Tuning a nanobody against an anti-anti-sigma factor from Cyanobium gracile

Target sequence: MIHPSGILDEVSGRALLGEVCQALSAGEERVVIACEGITFMDSNGFSALVRCLKKVREAGHRLSLQSPGPQMKMVLEMTGTDKIFEVV

Starting nanobody (VHH): QVKLEESGGGLVQAGRSLRLSCAASEHTFSSGVVGWFRQAPGKERESVAVIDSDGFVLSYADSVKGRFTISRDNAKKTLYLQMNSLKPEDTAVYYCAALRNTRDEPFSWGQGTQVTVSS

Here is the predicted structure of the unmutated complex.
């Protein structure tokens, strides 16, 4: 389980993608991102999250978002992407 | 400063097509996530289609699936909405929008372009 915290932006988004890639290299079939610690997600952070989803799907695996906060939920709902991200 | 300018709206017969365009600043394409929204009279603004910087379509509204296609041209910094098989229910002001990097407002909006579909 991966635990990003604070602002999900360009820099932390790149780090998150690296952790996702490491989990995939370690053979994880379900990658879980614990979102409770994310206080704000900007556009660059959201783009990184989308890249994480693409990477996991390319490997034939599943990505789950656990406990997204209110601002993150709002972005997912407003963009209609709550339909493509599995939230647990 | 993010600038979004919609064009291509108008009056059209049901069953016909329109193509909307949105000219965007370079900052909009560097941030990556853009989309089309619409607001019909007396209704809340709703998402129509959203696309990422790589051209991966993130969503379509259920009411437009199979009829509308979002696309982008990164070289021209332009977002498109191809609207086929238009229905009177598609009548609305259509807005181009970009997801922002700020806490104050989640999206930057264009001024909108009116699409009116007559039966």
């Amino acid at each position: 389980m991966i635990h990003p915290s604070g602002i999900l932006d360009e820099v932390s988004g790149r780090a998150l993608l690296g952790e996702v890639c490491q989990a995939l290299s370690a053979g994880e079939e379900r990658v879980v991102i614990a979102c409770e610690g994310i206080t704000f997600m900007d556009s660059n952070g959201f783009s990184a999250l989308v890249r994480c989803l693409k990477k996991v799907r390319e490997a034939g695996h599943r990505l789950s978002l656990q406990s997204p906060g209110p601002q993150m939920k709002m972005v997912l709902e407003m963009t209609g992407t709550d339909k493509i991200f599995e939230v647990v | 400063q993010v600038k979004l300018e919609e064009s291509g709206g108008g009056l059209v017969q049901a069953g016909r097509s329109l193509r909307l365009s949105c000219a965007a600043s370079e900052h909009t394409f560097s941030s990556g996530v853009v989309g089309w929204f619409r607001q019909a009279p007396g209704k809340e603004r709703e998402s129509v289609a959203v696309i990422d910087s790589d051209g991966f379509v993130l969503s379509y509204a259920d009411s437009v699936k199979g009829r509308f296609t979002i696309s982008r041209d990164n070289a021209k910094k332009t977002l498109y909405l191809q609207m086929n098989s238009l229905k009177p229910e598609d009548t609305a002001v259509y807005y181009c929008a970009a997801l922002r990097n700020t806490r104050d407002e989640p999206f930057s909006w264009g001024q909108g372009t009116q699409v009116t579909v007559s039966s």

The site on this anti-anti-sigma regulatory factor is mostly helical. Target residues F46, V50, M74, V75 and M78 offer a hydrophobic surface, and R51 and K54 supply positive charge. A loop from T39 to D42 leads into S43 and N44, while T79, G80 and T81 make up another part of the site.

The starting nanobody engages it through all three CDRs. Numbering is sequential along each chain and follows no antibody scheme. All structures and outcomes here are computed predictions, and none has been measured. Each trial is compared with the parent sequence, meaning the best design up to that point.

1. S31H, in CDR1, leaves the ranking about the same. Binder S31 makes a backbone hydrogen bond to target S43, whereas the histidine only grazes target S43, N44 and S47. That bond appears dispensable, and the parent sequence keeps its serine.

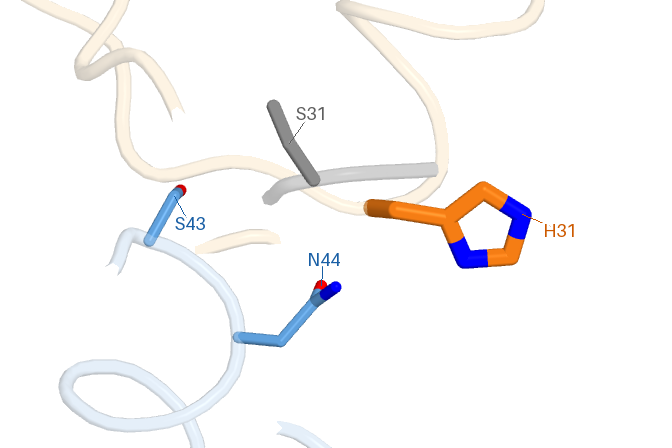
S31H near target S43 and N44, with the old side chain in gray, the new one in orange and target residues in blue. These views use one predicted model apiece and draw its polar contacts as dashes; the discussion ignores those that don't recur across predictions.

2. L99R, in CDR3, is predicted to impair binding severely. The leucine rests against target S43, F46 and V75. The arginine variant cannot be placed reliably, so its contacts are unknown, but a charge would probably be costly to bury beside phenylalanine and valine.

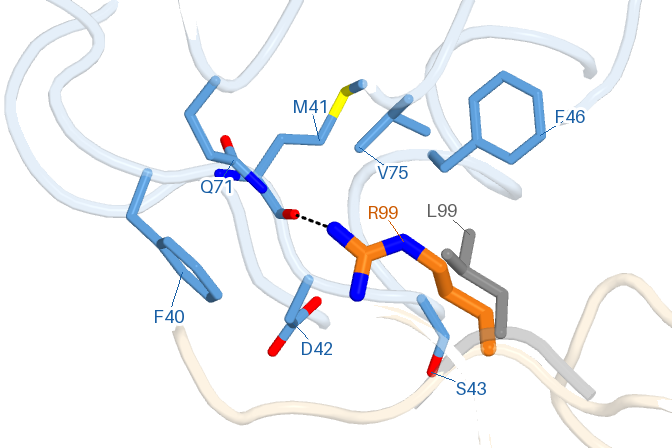
L99R with nearby target residues, including D42, S43, F46 and V75.

3. L99K also ranks far lower. The lysine loses the leucine's contact with target F46 and only skims S43 and V75. Its long aliphatic stem apparently cannot make up for bringing a charged tip to a nonpolar patch.

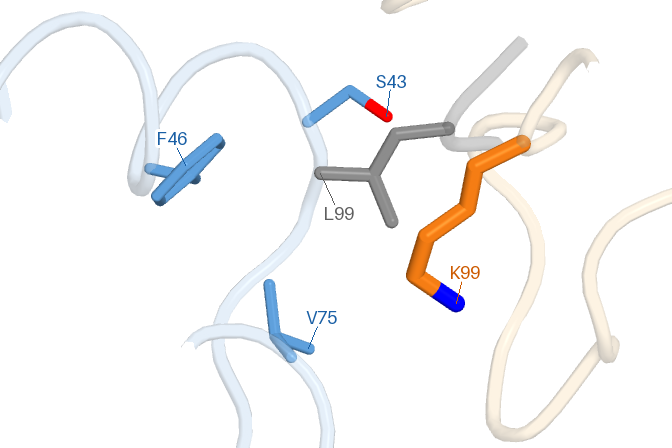
L99K with target S43, F46 and V75.

4. With S31T, predicted affinity is essentially unchanged. The backbone hydrogen bond to target S43 disappears again, leaving a faint contact with target S47. Two different replacements now suggest that little depends on this serine.

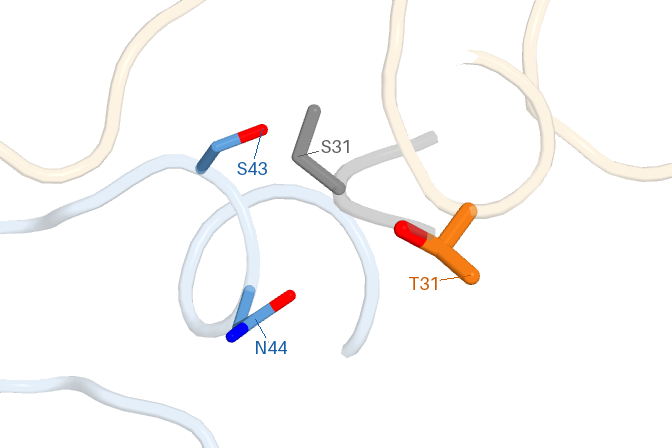
S31T beside target S43 and N44.

5. L99Q is a predicted loss, though a smaller one than with either charged residue. Glutamine still lies against target S43 and F46 but gives up V75. A neutral amide seems easier to accommodate here than a charge, yet less suitable than a hydrocarbon, and leucine stays.

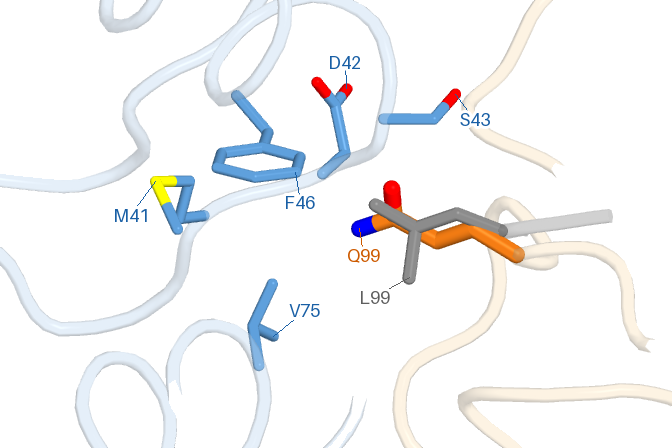
L99Q with target M41, D42, S43, F46 and V75.

6. F107Y, in CDR3, ranks level with the parent sequence. Phenylalanine contacts target M78 and T79, while tyrosine holds only M78, and binder L99 loses its packing against target F46 and V75. The added hydroxyl brings no evident benefit, and the contacts do not explain why those losses are tolerated.

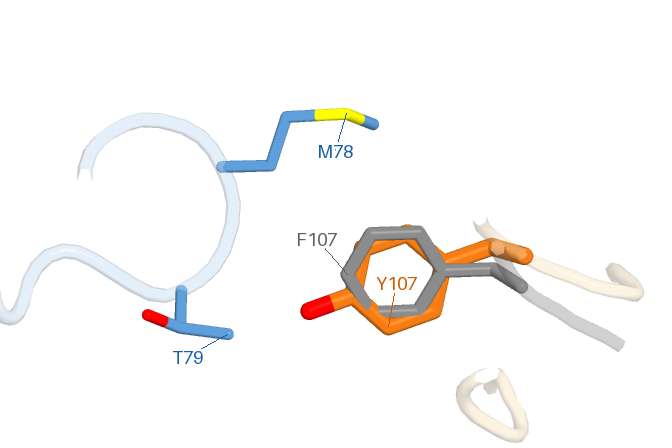
F107Y next to target M78 and T79.

7. T102W, also in CDR3, makes no appreciable difference to predicted binding. Threonine just brushes target F40, and the much larger indole settles against F40 and V75. Meanwhile binder V50, L99 and N101 lose their packing with target T79, V75 and D42, respectively, so the gains and losses may cancel.

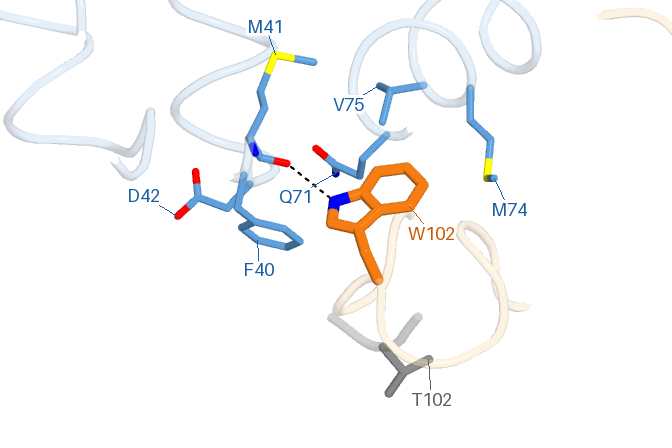
T102W with target residues including F40, M74 and V75, the old binder superimposed on the new pose.

8. The CDR3 substitution R100N ranks about the same. Both side chains make only glancing contact with target D42 and S43. The arginine has no salt bridge to that aspartate, which may be why its charge is not missed.

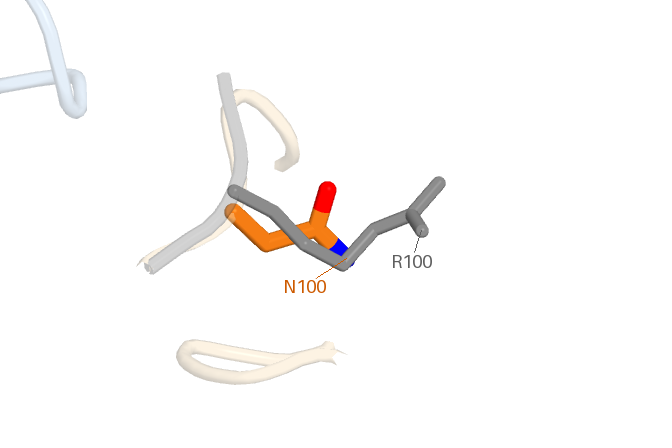
R100N, with no target residue close enough to be drawn.

9. S53L, in CDR2, brings neither a predicted gain nor a loss. Serine has no consistent contact with the target, and leucine scarcely reaches target R51. The extra hydrophobic surface presumably finds too little to cover.

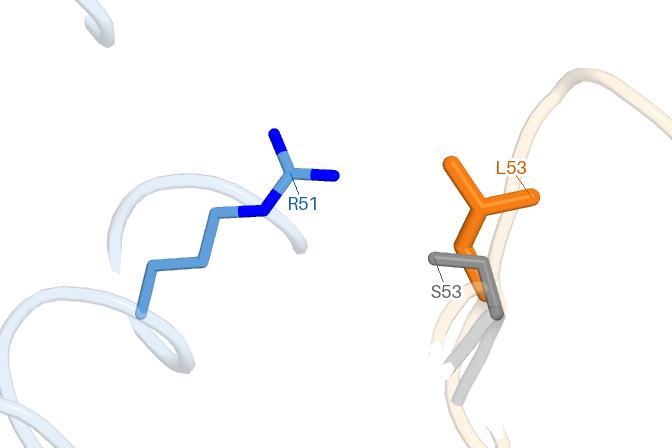
S53L near target R51.

10. F56L, in CDR2, leaves predicted affinity about where it was. Phenylalanine lies along target K54, and leucine along both R51 and K54, whose methylene chains can partner either nonpolar group. Binder V33 also gains a backbone hydrogen bond to target S43, but the starting design remains the parent sequence.

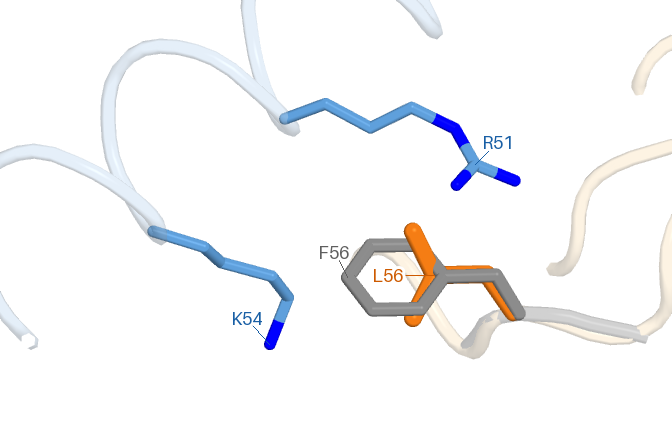
F56L with target R51 and K54, the old binder overlaid on the new pose.

11. G32N, in CDR1, is predicted to improve binding. Like the glycine, the asparagine has only marginal contact with target S43. However, neighboring binder V33 gains a backbone hydrogen bond to that serine, while binder S59 loses its bond to the target T79 backbone. The same V33 bond appears in trial 10 without a gain, so it is an incomplete explanation. Replacing a flexible glycine may also steady the loop. G32N is carried forward.

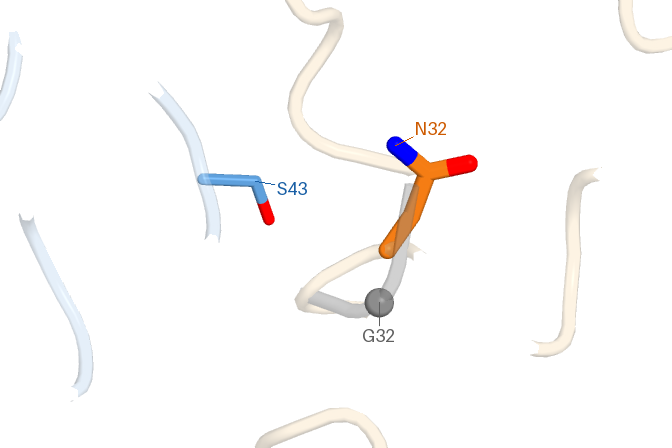
G32N beside target S43, the old binder superimposed on the new pose.

12. Adding S59N, in CDR2, ranks higher again. In the parent sequence, the serine only brushes target T79 and T81, while the longer asparagine fits against T81. That closer fit plausibly outweighs the packing lost between binder D52 and target S47. The parent sequence becomes G32N/S59N.

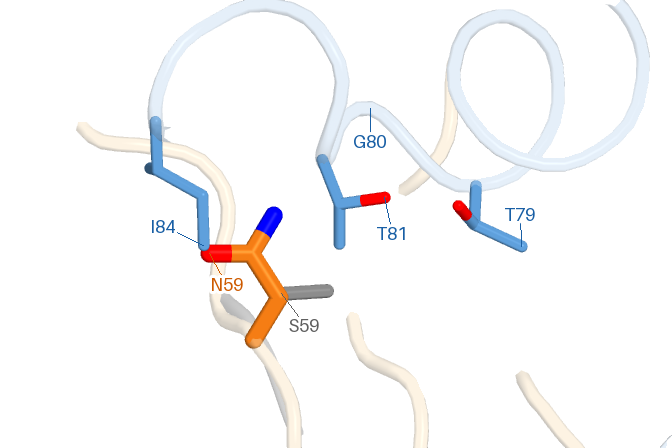
S59N with target T79, G80, T81 and I84.

13. V33Q, in CDR1, produces a large predicted loss. Valine sits against target S43 and F46 and makes the backbone hydrogen bond to S43. The glutamine variant has no dependable placement, so the cause is uncertain, but a longer polar side chain may fit poorly where a compact nonpolar one meets the aromatic ring.

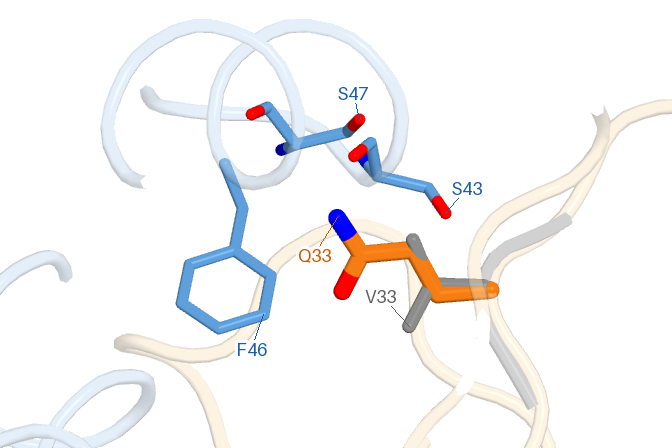
V33Q with target S43, F46 and S47, the variant overlaid on the earlier design's pose.

14. With F56D, predicted affinity decreases sharply. In this parent sequence the phenylalanine covers target R51 and K54. Aspartate keeps only K54 and forms a salt bridge with it. Binder D52 switches its own salt bridge from target R51 to K54 and loses its hydrogen bond to target S47, and binder V33 loses packing with target S43. Even a new bond from binder N59 to the target T79 backbone does not compensate. A likely reading is that nonpolar cover matters here, and that another carboxylate near binder D52 and D54 disturbs the existing pairing.

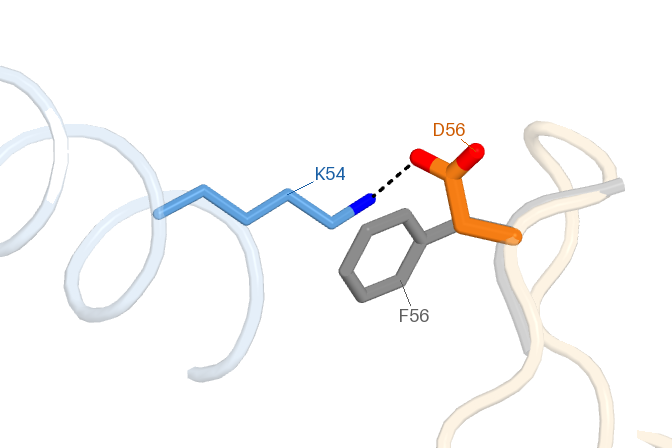
F56D with target K54, the old binder superimposed on the new pose.

15. V57I, in CDR2, ranks on a par with the parent sequence. Valine's backbone hydrogen bond to target K54 gives way to a slight contact, and binder L99 loses a backbone hydrogen bond to target S43. The contacts do not show why this costs so little. Valine is retained.

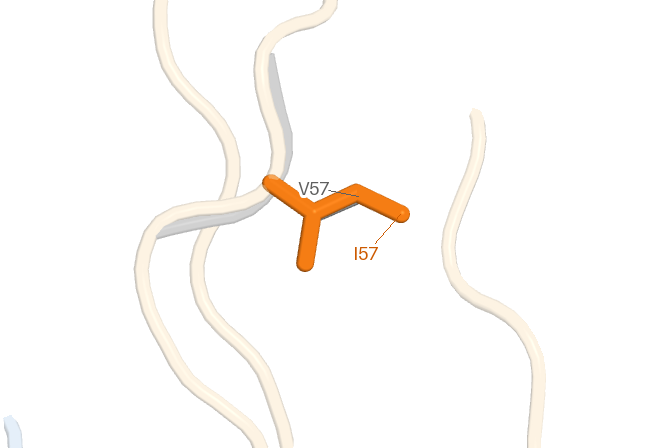
V57I, with no target residue near enough to be shown.

16. L99W is a predicted gain. Tryptophan keeps the leucine's packing with target S43, F46 and V75 and extends it to D42, although this position's backbone hydrogen bond to S43 is lost. Elsewhere, binder N32 gains a hydrogen bond to target S43, binder N59 bonds to the target T79 backbone, and binder P106 meets target M78. The broad, mostly nonpolar indole probably fills the patch more completely, which suggests that arginine, lysine and glutamine suffer from their polarity more than their size. L99W joins the parent sequence.

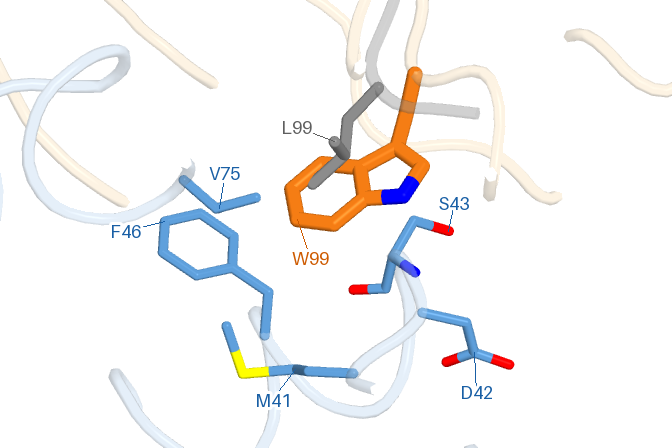
L99W with target M41, D42, S43, F46 and V75.

17. F56L, now on the G32N/S59N/L99W background, again ranks about the same. Leucine lies against target R51 and K54 just as phenylalanine does. Taken with F56D, this suggests that the position needs a nonpolar group but not necessarily an aromatic one. Phenylalanine stays.

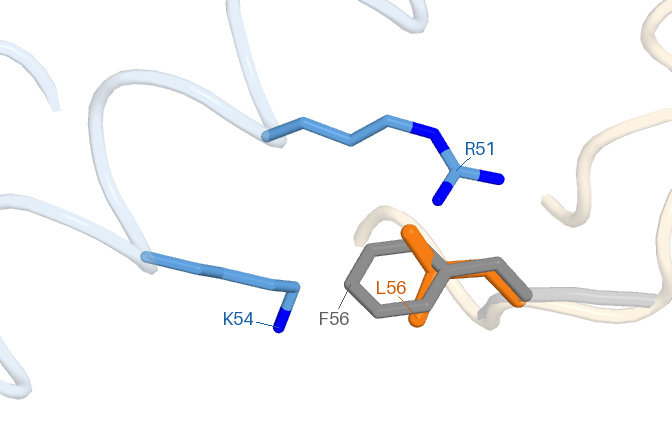
F56L alongside target R51 and K54.

The best design overall is G32N/S59N/L99W, which ranks far better than the starting nanobody and has a confidently predicted interface.

Final sequence: QVKLEESGGGLVQAGRSLRLSCAASEHTFSSNVVGWFRQAPGKERESVAVIDSDGFVLNYADSVKGRFTISRDNAKKTLYLQMNSLKPEDTAVYYCAAWRNTRDEPFSWGQGTQVTVSS

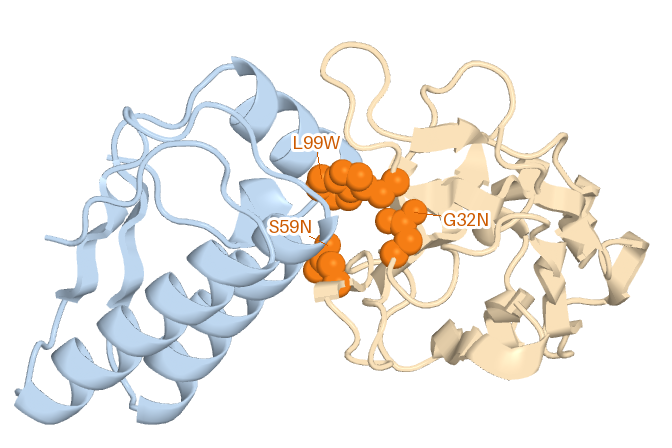
The whole final complex, with the target in pale blue, the binder in pale orange and side chains that differ from the start as orange spheres.

Against this target, the predictions favor nonpolar cover around target F46 and V75. Binder position 99 does best with tryptophan, followed by leucine, and position 33 does far better with compact valine than with glutamine. In the final model, binder L58 adds cover over target F46 and V50, while binder P106, F107 and framework W109 gather around target M78. Of these four, only position 107 is varied, and it tolerates tyrosine.

Around that core, the predictions favor asparagine at binder positions 32 and 59, which end up hydrogen bonded to target S43 and the T79 backbone. Target R51 and K54 are best met by phenylalanine or leucine at binder position 56, with binder D52 and D54 supplying salt bridges to R51. Binder N101 and R103 hold the target loop around F40, though neither they nor the two aspartates are tested by substitution.

The changes to avoid are a positive charge or a polar amide at binder position 99, glutamine at 33 and aspartate at 56, even though the last makes a salt bridge. The substitutions tried at 31, 53, 57, 100 and 102 offer no predicted advantage.